# Fitting a helical minibinder to the QdtA cupin domain

A protein surface that mixes aromatic rings with polar loops poses two chemical problems at once. The rings offer greasy surface to bury, but any polar group covered along with them gives up its water and needs a new hydrogen-bond partner. The target here, a sugar 3,4-ketoisomerase QdtA cupin domain-containing protein, presented such a site to two helices of a 92-residue minibinder.

All structures and binding effects described here were computed, and none is an experimental measurement.

Target sequence: MLKIKSKISDKLLHIVYSSEEFTQERTELVGPDSFIQCAYLKLEKGKTFKPHRHIWKSPSYNKVIAQESWVVINGSVKALFFDTDGTFLESHILNAGDASFTLEGGHTYEILEDDTLVYEYKTGPYEGQERDKEFF

Starting binder sequence: SYLSVLSEGDQATVRMMLRVLYRHAMRGDYDEVAANLEFFVEQGYMKAEDAAKALEELKKVGSVEEAKRVVEEQAGRSDDPKAKALAELARQ

Here is the predicted structure of the unmutated complex.
């Protein structure tokens, strides 16, 4: 697990996981106060869960920020990570099964292989690309 | 033009890194200038020795135009097409 902090605020900005790192049945990948939530589950044949449904919550926020995760299904991606002011922090190669999380700060990606497949998860609501992000 | 060796996305990223670098240089934030020069080294836009020289010269500039010339000159020392593309973008 790579944790990348702001040099301005010391806040956690970006996280990178390799799928090979996990040995526990459940691992929480982000802190409980992040808008994006993700857990890694390592499961065996025959495991099952009681049927359930999720409940409505009424949280109160002044404002929210879109947080993003890339989960690489196939191929390879170079993720580039920046601080909140655009200062370069580091880059990392994501292979199949790896994931990145951006909680705050900047990022971009370079696709390293043809036929690279990625799930992109974001916190909502989504109002289109123009209203969701800005460029430095 | 050497810009054609770069995708539009790569050109946009390099332009952003240059703008941030110039802003840091004008504020005297030289650790952050070095960080953005390391991006250029890591991504193959500049040799490490040219980036080190650029950092030393960027400590002496008094304007964005002077900072642009420093980056253009140091990137332009390399014959590598990506370095030439950086030099062209720095000129803008």
């Amino acid at each position: 697990m790579l944790k990348i902090k702001s040099k301005i605020s010391d806040k956690l900005l970006h996280i990178v996981y390799s799928s090979e790192e996990f040995t526990q049945e459940r691992t929480e990948l982000v802190g409980p106060d992040s808008f994006i939530q993700c857990a890694y589950l390592k499961l065996e044949k025959g495991k099952t869960f009681k049927p359930h449904r999720h409940i409505w919550k009424s949280p109160s926020y002044n404002k929210v920020i879109a947080q993003e995760s890339w989960v690489v299904i196939n191929g390879s991606v170079k993720a580039l990570f920046f601080d909140t002011d655009g200062t370069f922090l580091e880059s990392h190669i994501l292979n199949a099964g790896d994931a990145s999380f951006t909680l705050e700060g900047g990022h971009t990606y370079e696709i390293l292989e043809d036929d690279t497949l990625v799930y992109e998860y974001k916190t909502g609501p989504y109002e289109g690309q123009e209203r969701d992000k800005e460029f430095f | 033009s050497y810009l054609s060796v770069l995708s539009e996305g790569d050109q946009a990223t390099v332009r952003m890194m240059l703008r941030v670098l110039y802003r840091h240089a004008m504020r005297g934030d030289y650790d952050e200038v070095a960080a953005n020069l390391e991006f250029f080294v890591e991504q193959g836009y500049m040799k490490a020795e040219d980036a080190a020289k650029a950092l030393e010269e960027l400590k002496k500039v008094g304007s964005v135009e002077e900072a642009k010339r420093v980056v253009e000159e140091q990137a332009g020392r390399s014959d590598d097409p990506k370095a030439k593309a950086l030099a062209e973008l720095a000129r803008q």

Each variant carried one mutation and was compared with the current lead, the best design up to that point.

## M16H

M16, on the binder's first helix, rested against the target's F82 and F136. With histidine in its place, the binder was predicted to grip the target far worse, and the starting design remained the lead. No reliable bound arrangement emerged. A flexible, nonpolar methionine can mould itself to two phenyl rings, which a rigid, polar imidazole probably could not do.

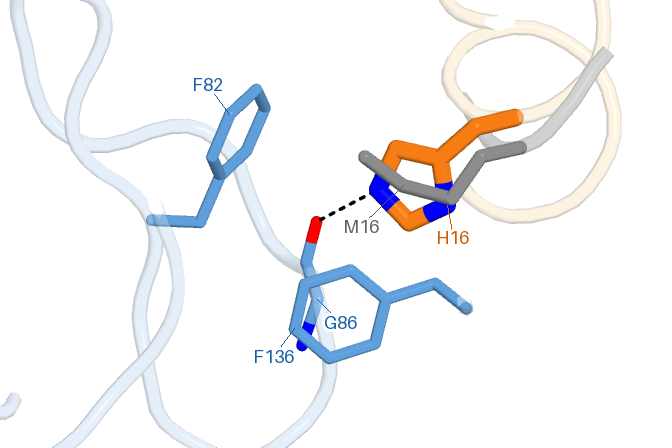
M16H beside target F82, G86 and F136, with the old side chain in gray, the new one in orange and target residues in blue. Only one of the repeated predictions is pictured each time, with dashes for its possible hydrogen bonds; the description keeps to bonds found in a majority of the models.

## M17V

The neighbouring binder methionine, M17, lay against target F82 and F88. Changing it to valine was predicted to be highly beneficial for binding, and this variant became the current lead. V17 kept only the contact with F82, so the contacts alone did not explain the gain. A compact side chain may have let the helix settle more comfortably, with less flexibility to lose on binding.

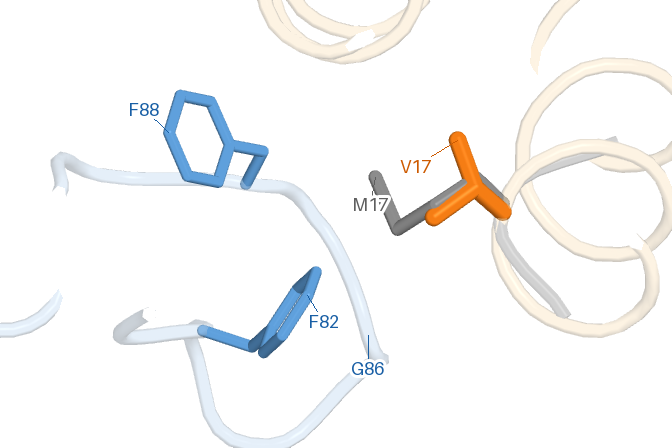
M17V with target F82, G86 and F88.

## H24F

Farther along the first helix, H24 formed a hydrogen bond with target T87. Relative to the current lead, H24F made a far poorer predicted binder and was set aside. The variant could not be placed on the target with confidence. Phenylalanine retains a flat ring but has no nitrogen to donate or accept a hydrogen bond, a likely drawback opposite a threonine.

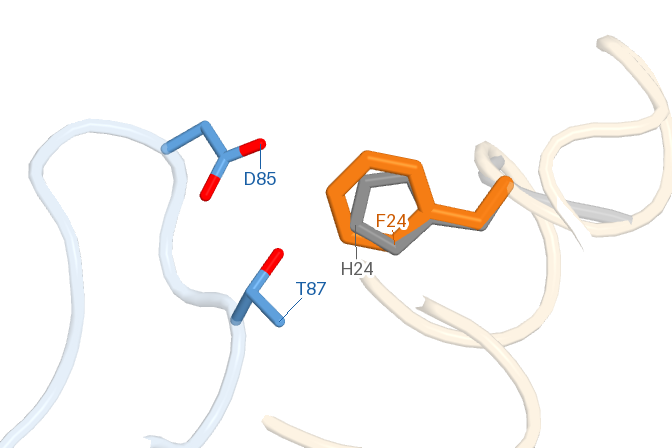
H24F laid onto the earlier design's pose, near target D85 and T87.

## N36S

On the binder's second helix, N36 made a hydrogen bond to the backbone of target F88. With N36S, the modelled grip was far weaker, so asparagine stayed. The geometry of the complex became uncertain. Serine can form hydrogen bonds too, but it is shorter and may have been unable to reach a backbone group with little freedom to move toward it.

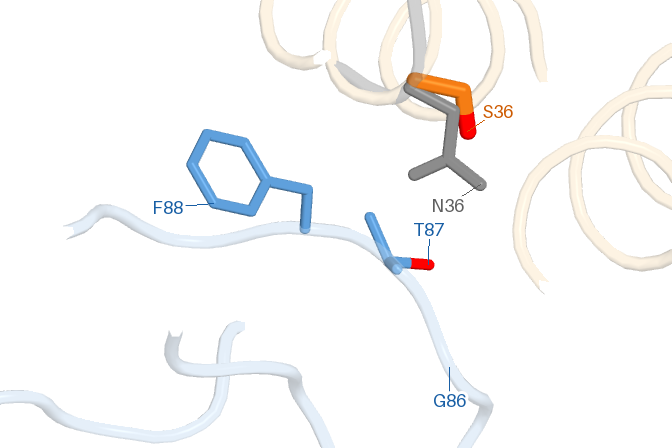
N36S superimposed on the earlier design's pose, with target G86, T87 and F88.

## F39H

In the current lead, binder F39 nestled against target L80, F82 and F88. Substituting histidine was predicted to be strongly detrimental, and the mutation was dropped. There was no dependable pose to inspect. All three partners of the original ring were hydrophobic, so histidine would probably have shed water from its nitrogens without finding anything to replace it.

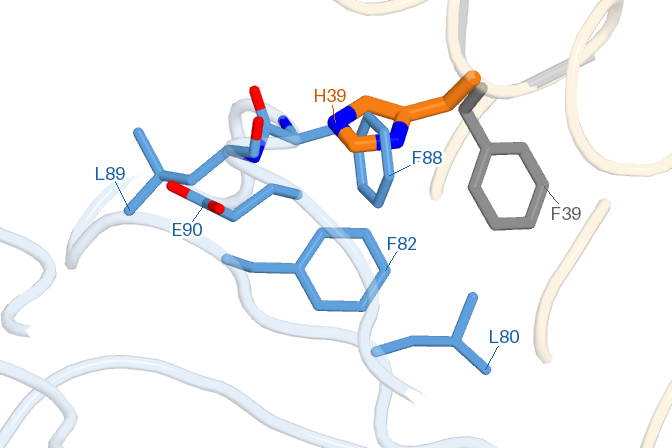
F39H laid onto the earlier design's pose, among target L80, F82, F88, L89 and E90.

## H24Y

This variant put tyrosine in place of binder H24, the hydrogen-bond partner of target T87. Compared with the current lead, it was a much poorer binder in the predictions and was not kept. Its position on the target was unresolved. Tyrosine does have a polar group, but its hydroxyl lies well beyond the reach of histidine's nitrogens and may have overshot the threonine.

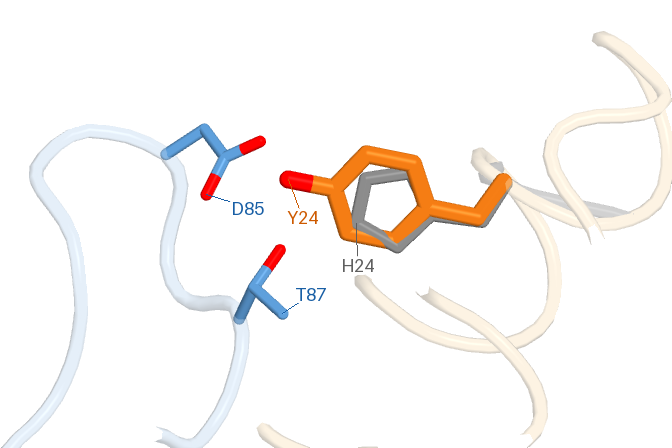
H24Y overlaid on the earlier design's pose, beside target D85 and T87.

## V20A

Binder V20 sat against G86 in a target loop. With V20A, the binder was expected to hold the target far less well, and valine was retained. Alanine still touched G86, but the hydrogen bond from binder Q43 to target K78 disappeared. Because glycine has no side chain, the binder must supply the bulk at this contact. Removing two methyl groups may have shifted the helices enough to disturb a bond elsewhere.

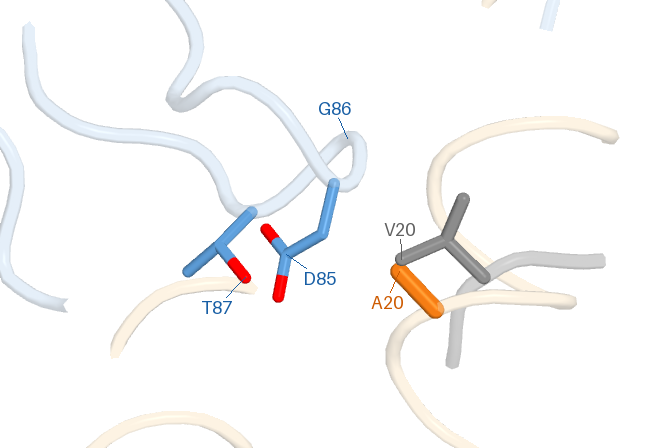
V20A facing target D85, G86 and T87.

## T13S

T13, on the binder's first helix, only grazed target F82 and T108. Replacing it with serine was predicted to be detrimental to binding, so the lead was unchanged. S13 still brushed T108 but no longer reached F82. Threonine's extra methyl group may have helped cover the edge of the aromatic patch, even through so light a contact.

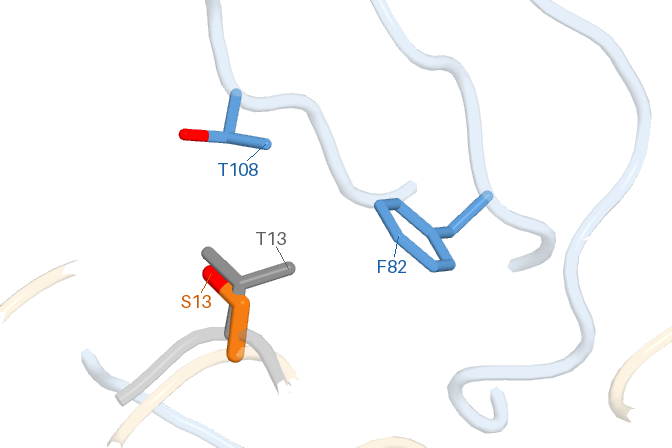
T13S with target F82 and T108.

## N36R

Here arginine replaced binder N36, which bonded to the main chain of target F88. Relative to the current lead, N36R gave a far poorer computed binder and was discarded. No trustworthy complex was obtained. Arginine has plenty of hydrogen-bond donors, but they come at the end of a long, charged side chain that probably did not fit where the small amide had.

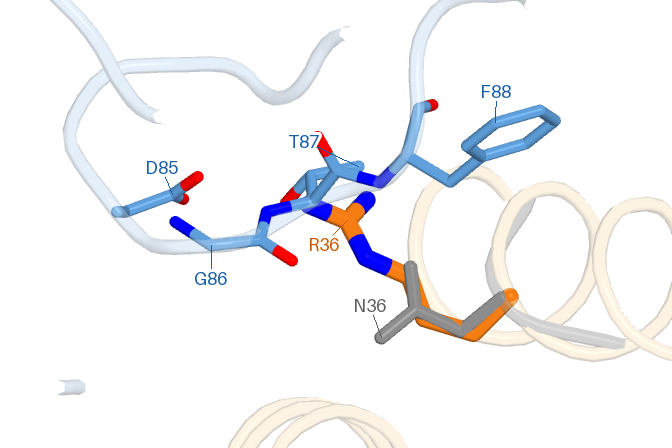
N36R laid onto the earlier design's pose, near target D85, G86, T87 and F88.

## F39L

F39L exchanged the binder ring that touched target L80, F82 and F88 for a branched aliphatic group. With this mutation, the predicted grip was much worse, and phenylalanine stayed. The variant had no well-defined binding mode. Since leucine is also nonpolar, the result suggested that the size and flat face of the ring mattered as well as its hydrophobicity.

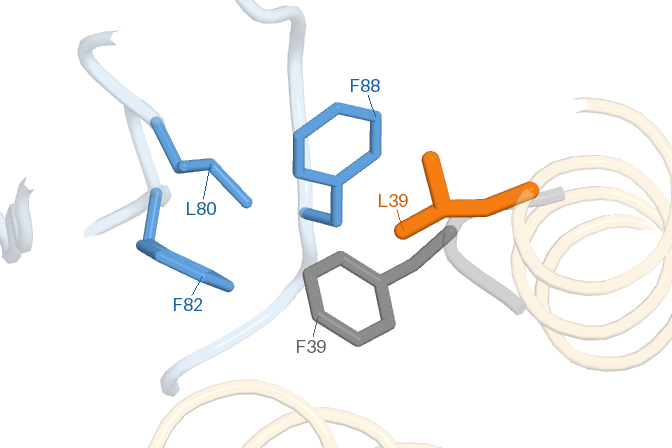
F39L with target L80, F82 and F88.

## E38R

E38, on the binder's second helix, had no consistent contact with the target. Reversing its charge with E38R was predicted to benefit binding, and the mutation joined M17V in the current lead.

R38 lay against target F88 and formed a hydrogen bond to the backbone of L89. Meanwhile, binder E42 gave up its contact with target F88 and its hydrogen bond to S91. The exchange was apparently worthwhile, perhaps because arginine can lay its hydrocarbon stem along a ring while its tip donates to a backbone carbonyl.

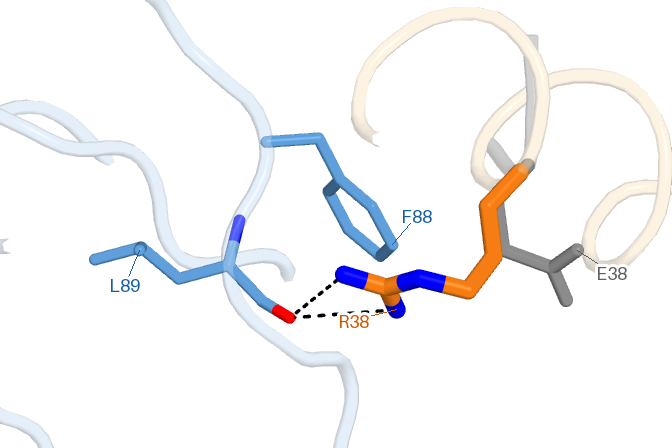
E38R beside target F88 and L89.

## N36D

In the new lead, binder N36 still bonded to the backbone of target F88. Against that lead, N36D made a far poorer predicted binder and was not carried forward. No convincing pose was found. Aspartate is nearly the same shape as asparagine, but it is negatively charged and its side chain normally cannot donate a hydrogen bond. The missing donor, the cost of burying a charge, or both could have been responsible.

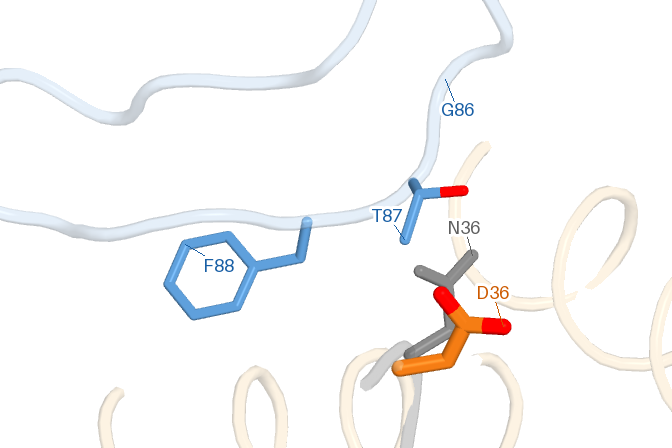
N36D with target G86, T87 and F88.

## V20F

V20F placed an aromatic ring where the binder's valine met target G86. With it, the binder was modelled to grip less well, so V20 remained. F20 spread across target D85, G86 and F136, while binder R23 lost its hydrogen bond to the backbone of D85. The ring may have gained its broader contact by crowding a useful polar interaction. Together with the alanine variant, this pointed to a space suited to an intermediate size.

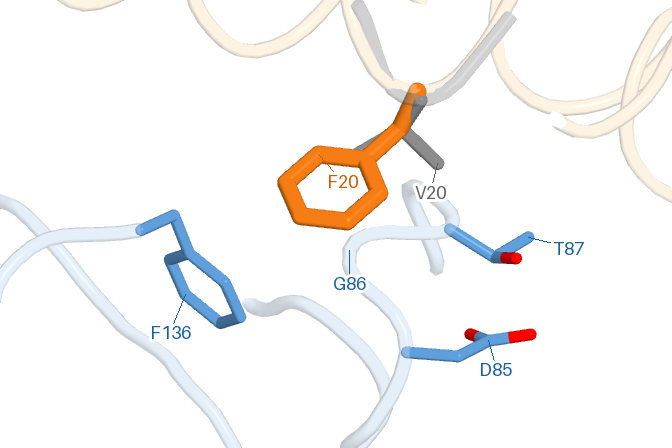
V20F among target D85, G86, T87 and F136.

## R38Y

Binder R38 both leaned on target F88 and bonded to the backbone of L89. Mutating it to tyrosine was predicted to harm binding, and the lead kept arginine. Y38 preserved the F88 contact but not the backbone bond, and binder E42 recovered its interactions with target F88 and S91. Both glutamate and tyrosine at position 38 had thus allowed those E42 contacts, yet both ranked below arginine, suggesting that the bond to L89 was worth more.

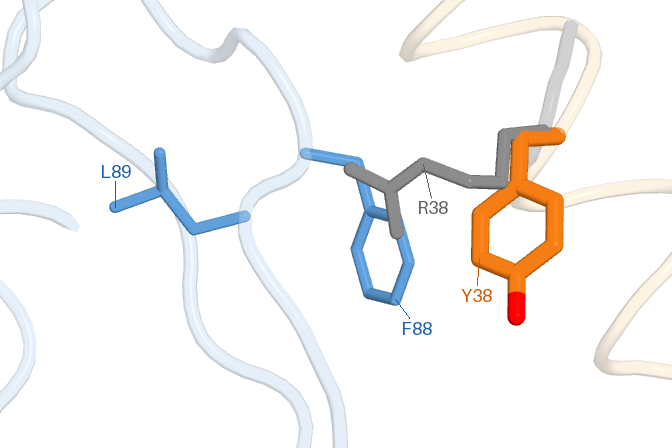
R38Y beside target F88 and L89.

## H24F in the lead carrying R38

Phenylalanine again replaced binder H24, the partner of target T87, this time with E38R present. Relative to the current lead, the variant was a far poorer binder by prediction, and histidine was retained.

F24 pressed against target D85, G86 and T87 without the hydrogen bond. Binder R23 also lost its bond to the D85 backbone, and binder E32 came close to the similarly negative D85. Nonpolar contact with this loop was probably poor compensation for two lost hydrogen bonds and a charge repulsion.

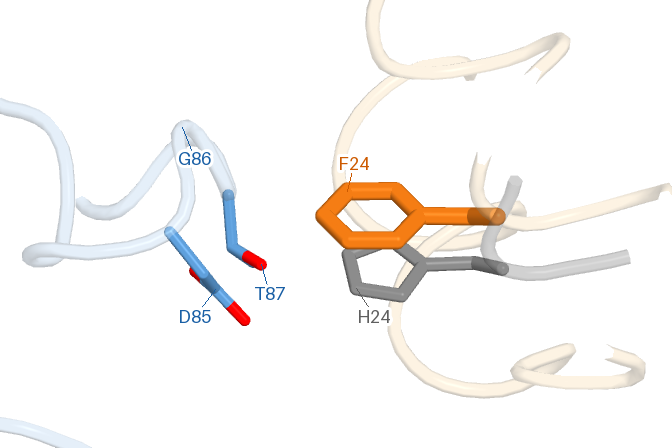
H24F with target D85, G86 and T87.

## F39I

In this lead, the packing partner of binder F39 was target F88. With isoleucine there, the computed grip was far weaker, and the mutation was dropped. The binder could not be reliably positioned. Isoleucine branches close to the backbone and has no flat face to offer a neighbouring ring, so, like leucine, it probably failed to fill phenylalanine's space.

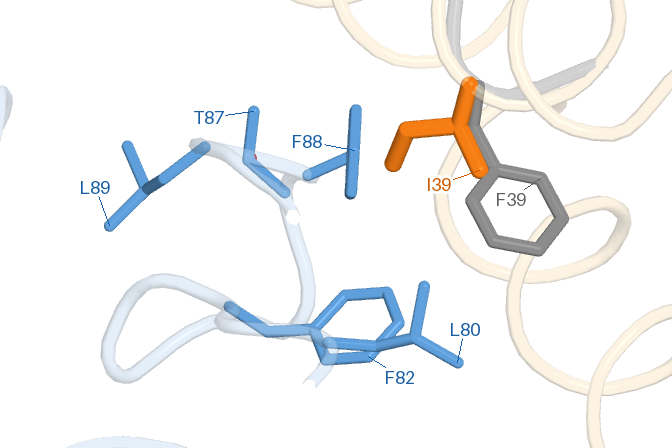
F39I laid onto the earlier design's pose, with target L80, F82, T87, F88 and L89.

## V17Y

Binder V17 was in contact with target F82. Enlarging it to tyrosine was predicted to be severely detrimental, so valine stayed. How the variant would sit on the target was unclear. Aromatic neighbours help only if there is room for another ring, and valine's advantage over both methionine and tyrosine suggested that space here was tight.

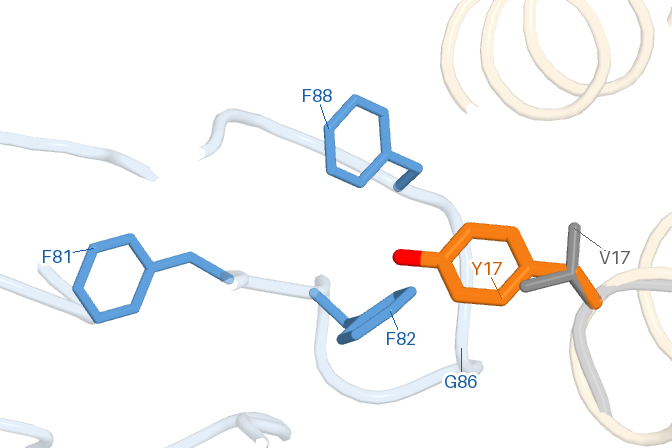
V17Y superimposed on the earlier design's pose, near target F81, F82, G86 and F88.

## N36K

N36K swapped the binder amide that bonded to the target's F88 backbone for a long, flexible amine. Compared with the current lead, it made a much poorer predicted binder and was set aside. No credible bound structure emerged. As with arginine, extra length and charge were probably hard to accommodate so near the target's main chain.

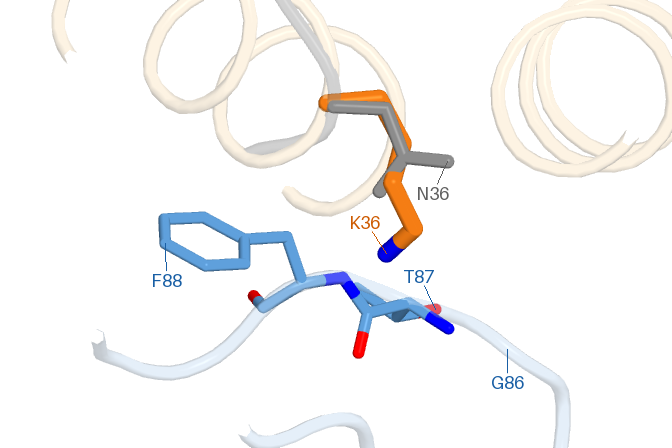
N36K overlaid on the earlier design's pose, with target G86, T87 and F88.

## D10Q

Binder D10, on the first helix, had been near the like-charged target E110 in the starting design, though it made no stable contact in the current lead. With D10Q, the binder was predicted to grip better, and the mutation was kept. Q10 formed a hydrogen bond with E110. Glutamine is neutral, one carbon longer and able to donate to a carboxylate, so it probably turned a potential repulsion into an attraction.

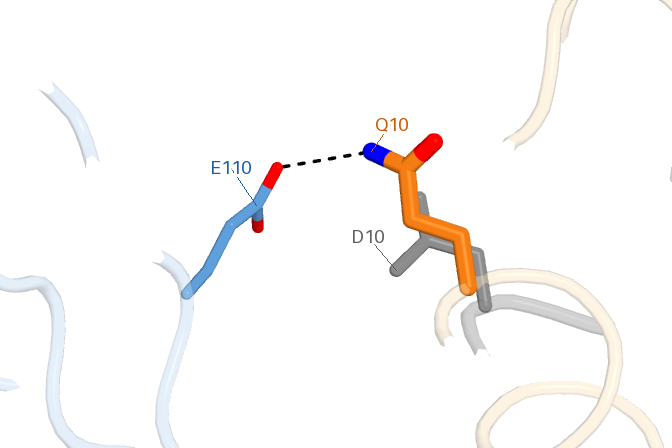
D10Q opposite target E110.

## The resulting design

The best design combined D10Q, M17V and E38R. It ranked far above the starting binder in predicted binding, and its interface was modelled with confidence.

Final binder sequence: SYLSVLSEGQQATVRMVLRVLYRHAMRGDYDEVAANLRFFVEQGYMKAEDAAKALEELKKVGSVEEAKRVVEEQAGRSDDPKAKALAELARQ

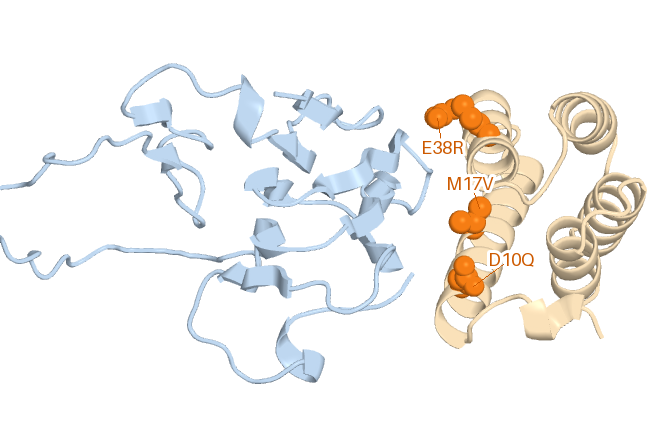
The whole final complex, with the target in pale blue, the binder in pale orange and the side chains that differ from the start as orange spheres.

## What this target wants from a binder

Over the target's F82, F88 and F136, the predictions favored nonpolar binder side chains of particular shapes: a flexible methionine at 16, a compact valine at 17 and a phenylalanine at 39. Valine at 20 suited target G86 better than a smaller or larger residue, and threonine was preferred to serine at 13.

Around that core, they favored hydrogen-bonding groups with suitable reach. These were binder Q10 for target E110, H24 for T87, N36 for the F88 backbone and R38 for the L89 backbone. Position 36 looked especially demanding, since serine, aspartate, arginine and lysine all fared far worse. In the final model, binder R19 and R23 also bonded to the backbones of target F136 and D85, respectively, Q43 bonded to K78 and S91, and E32 rested on T87, although none of these four binder positions was varied.

The predictions argued against histidine at 16 or 39, aliphatic substitutes for the ring at 39, bulky aromatics at 17, 20 or 24, and either charge at 36. Touching more of the target did not reliably help. The favored designs fitted the aromatic patch without crowding it and kept their hydrogen bonds to the neighbouring loop.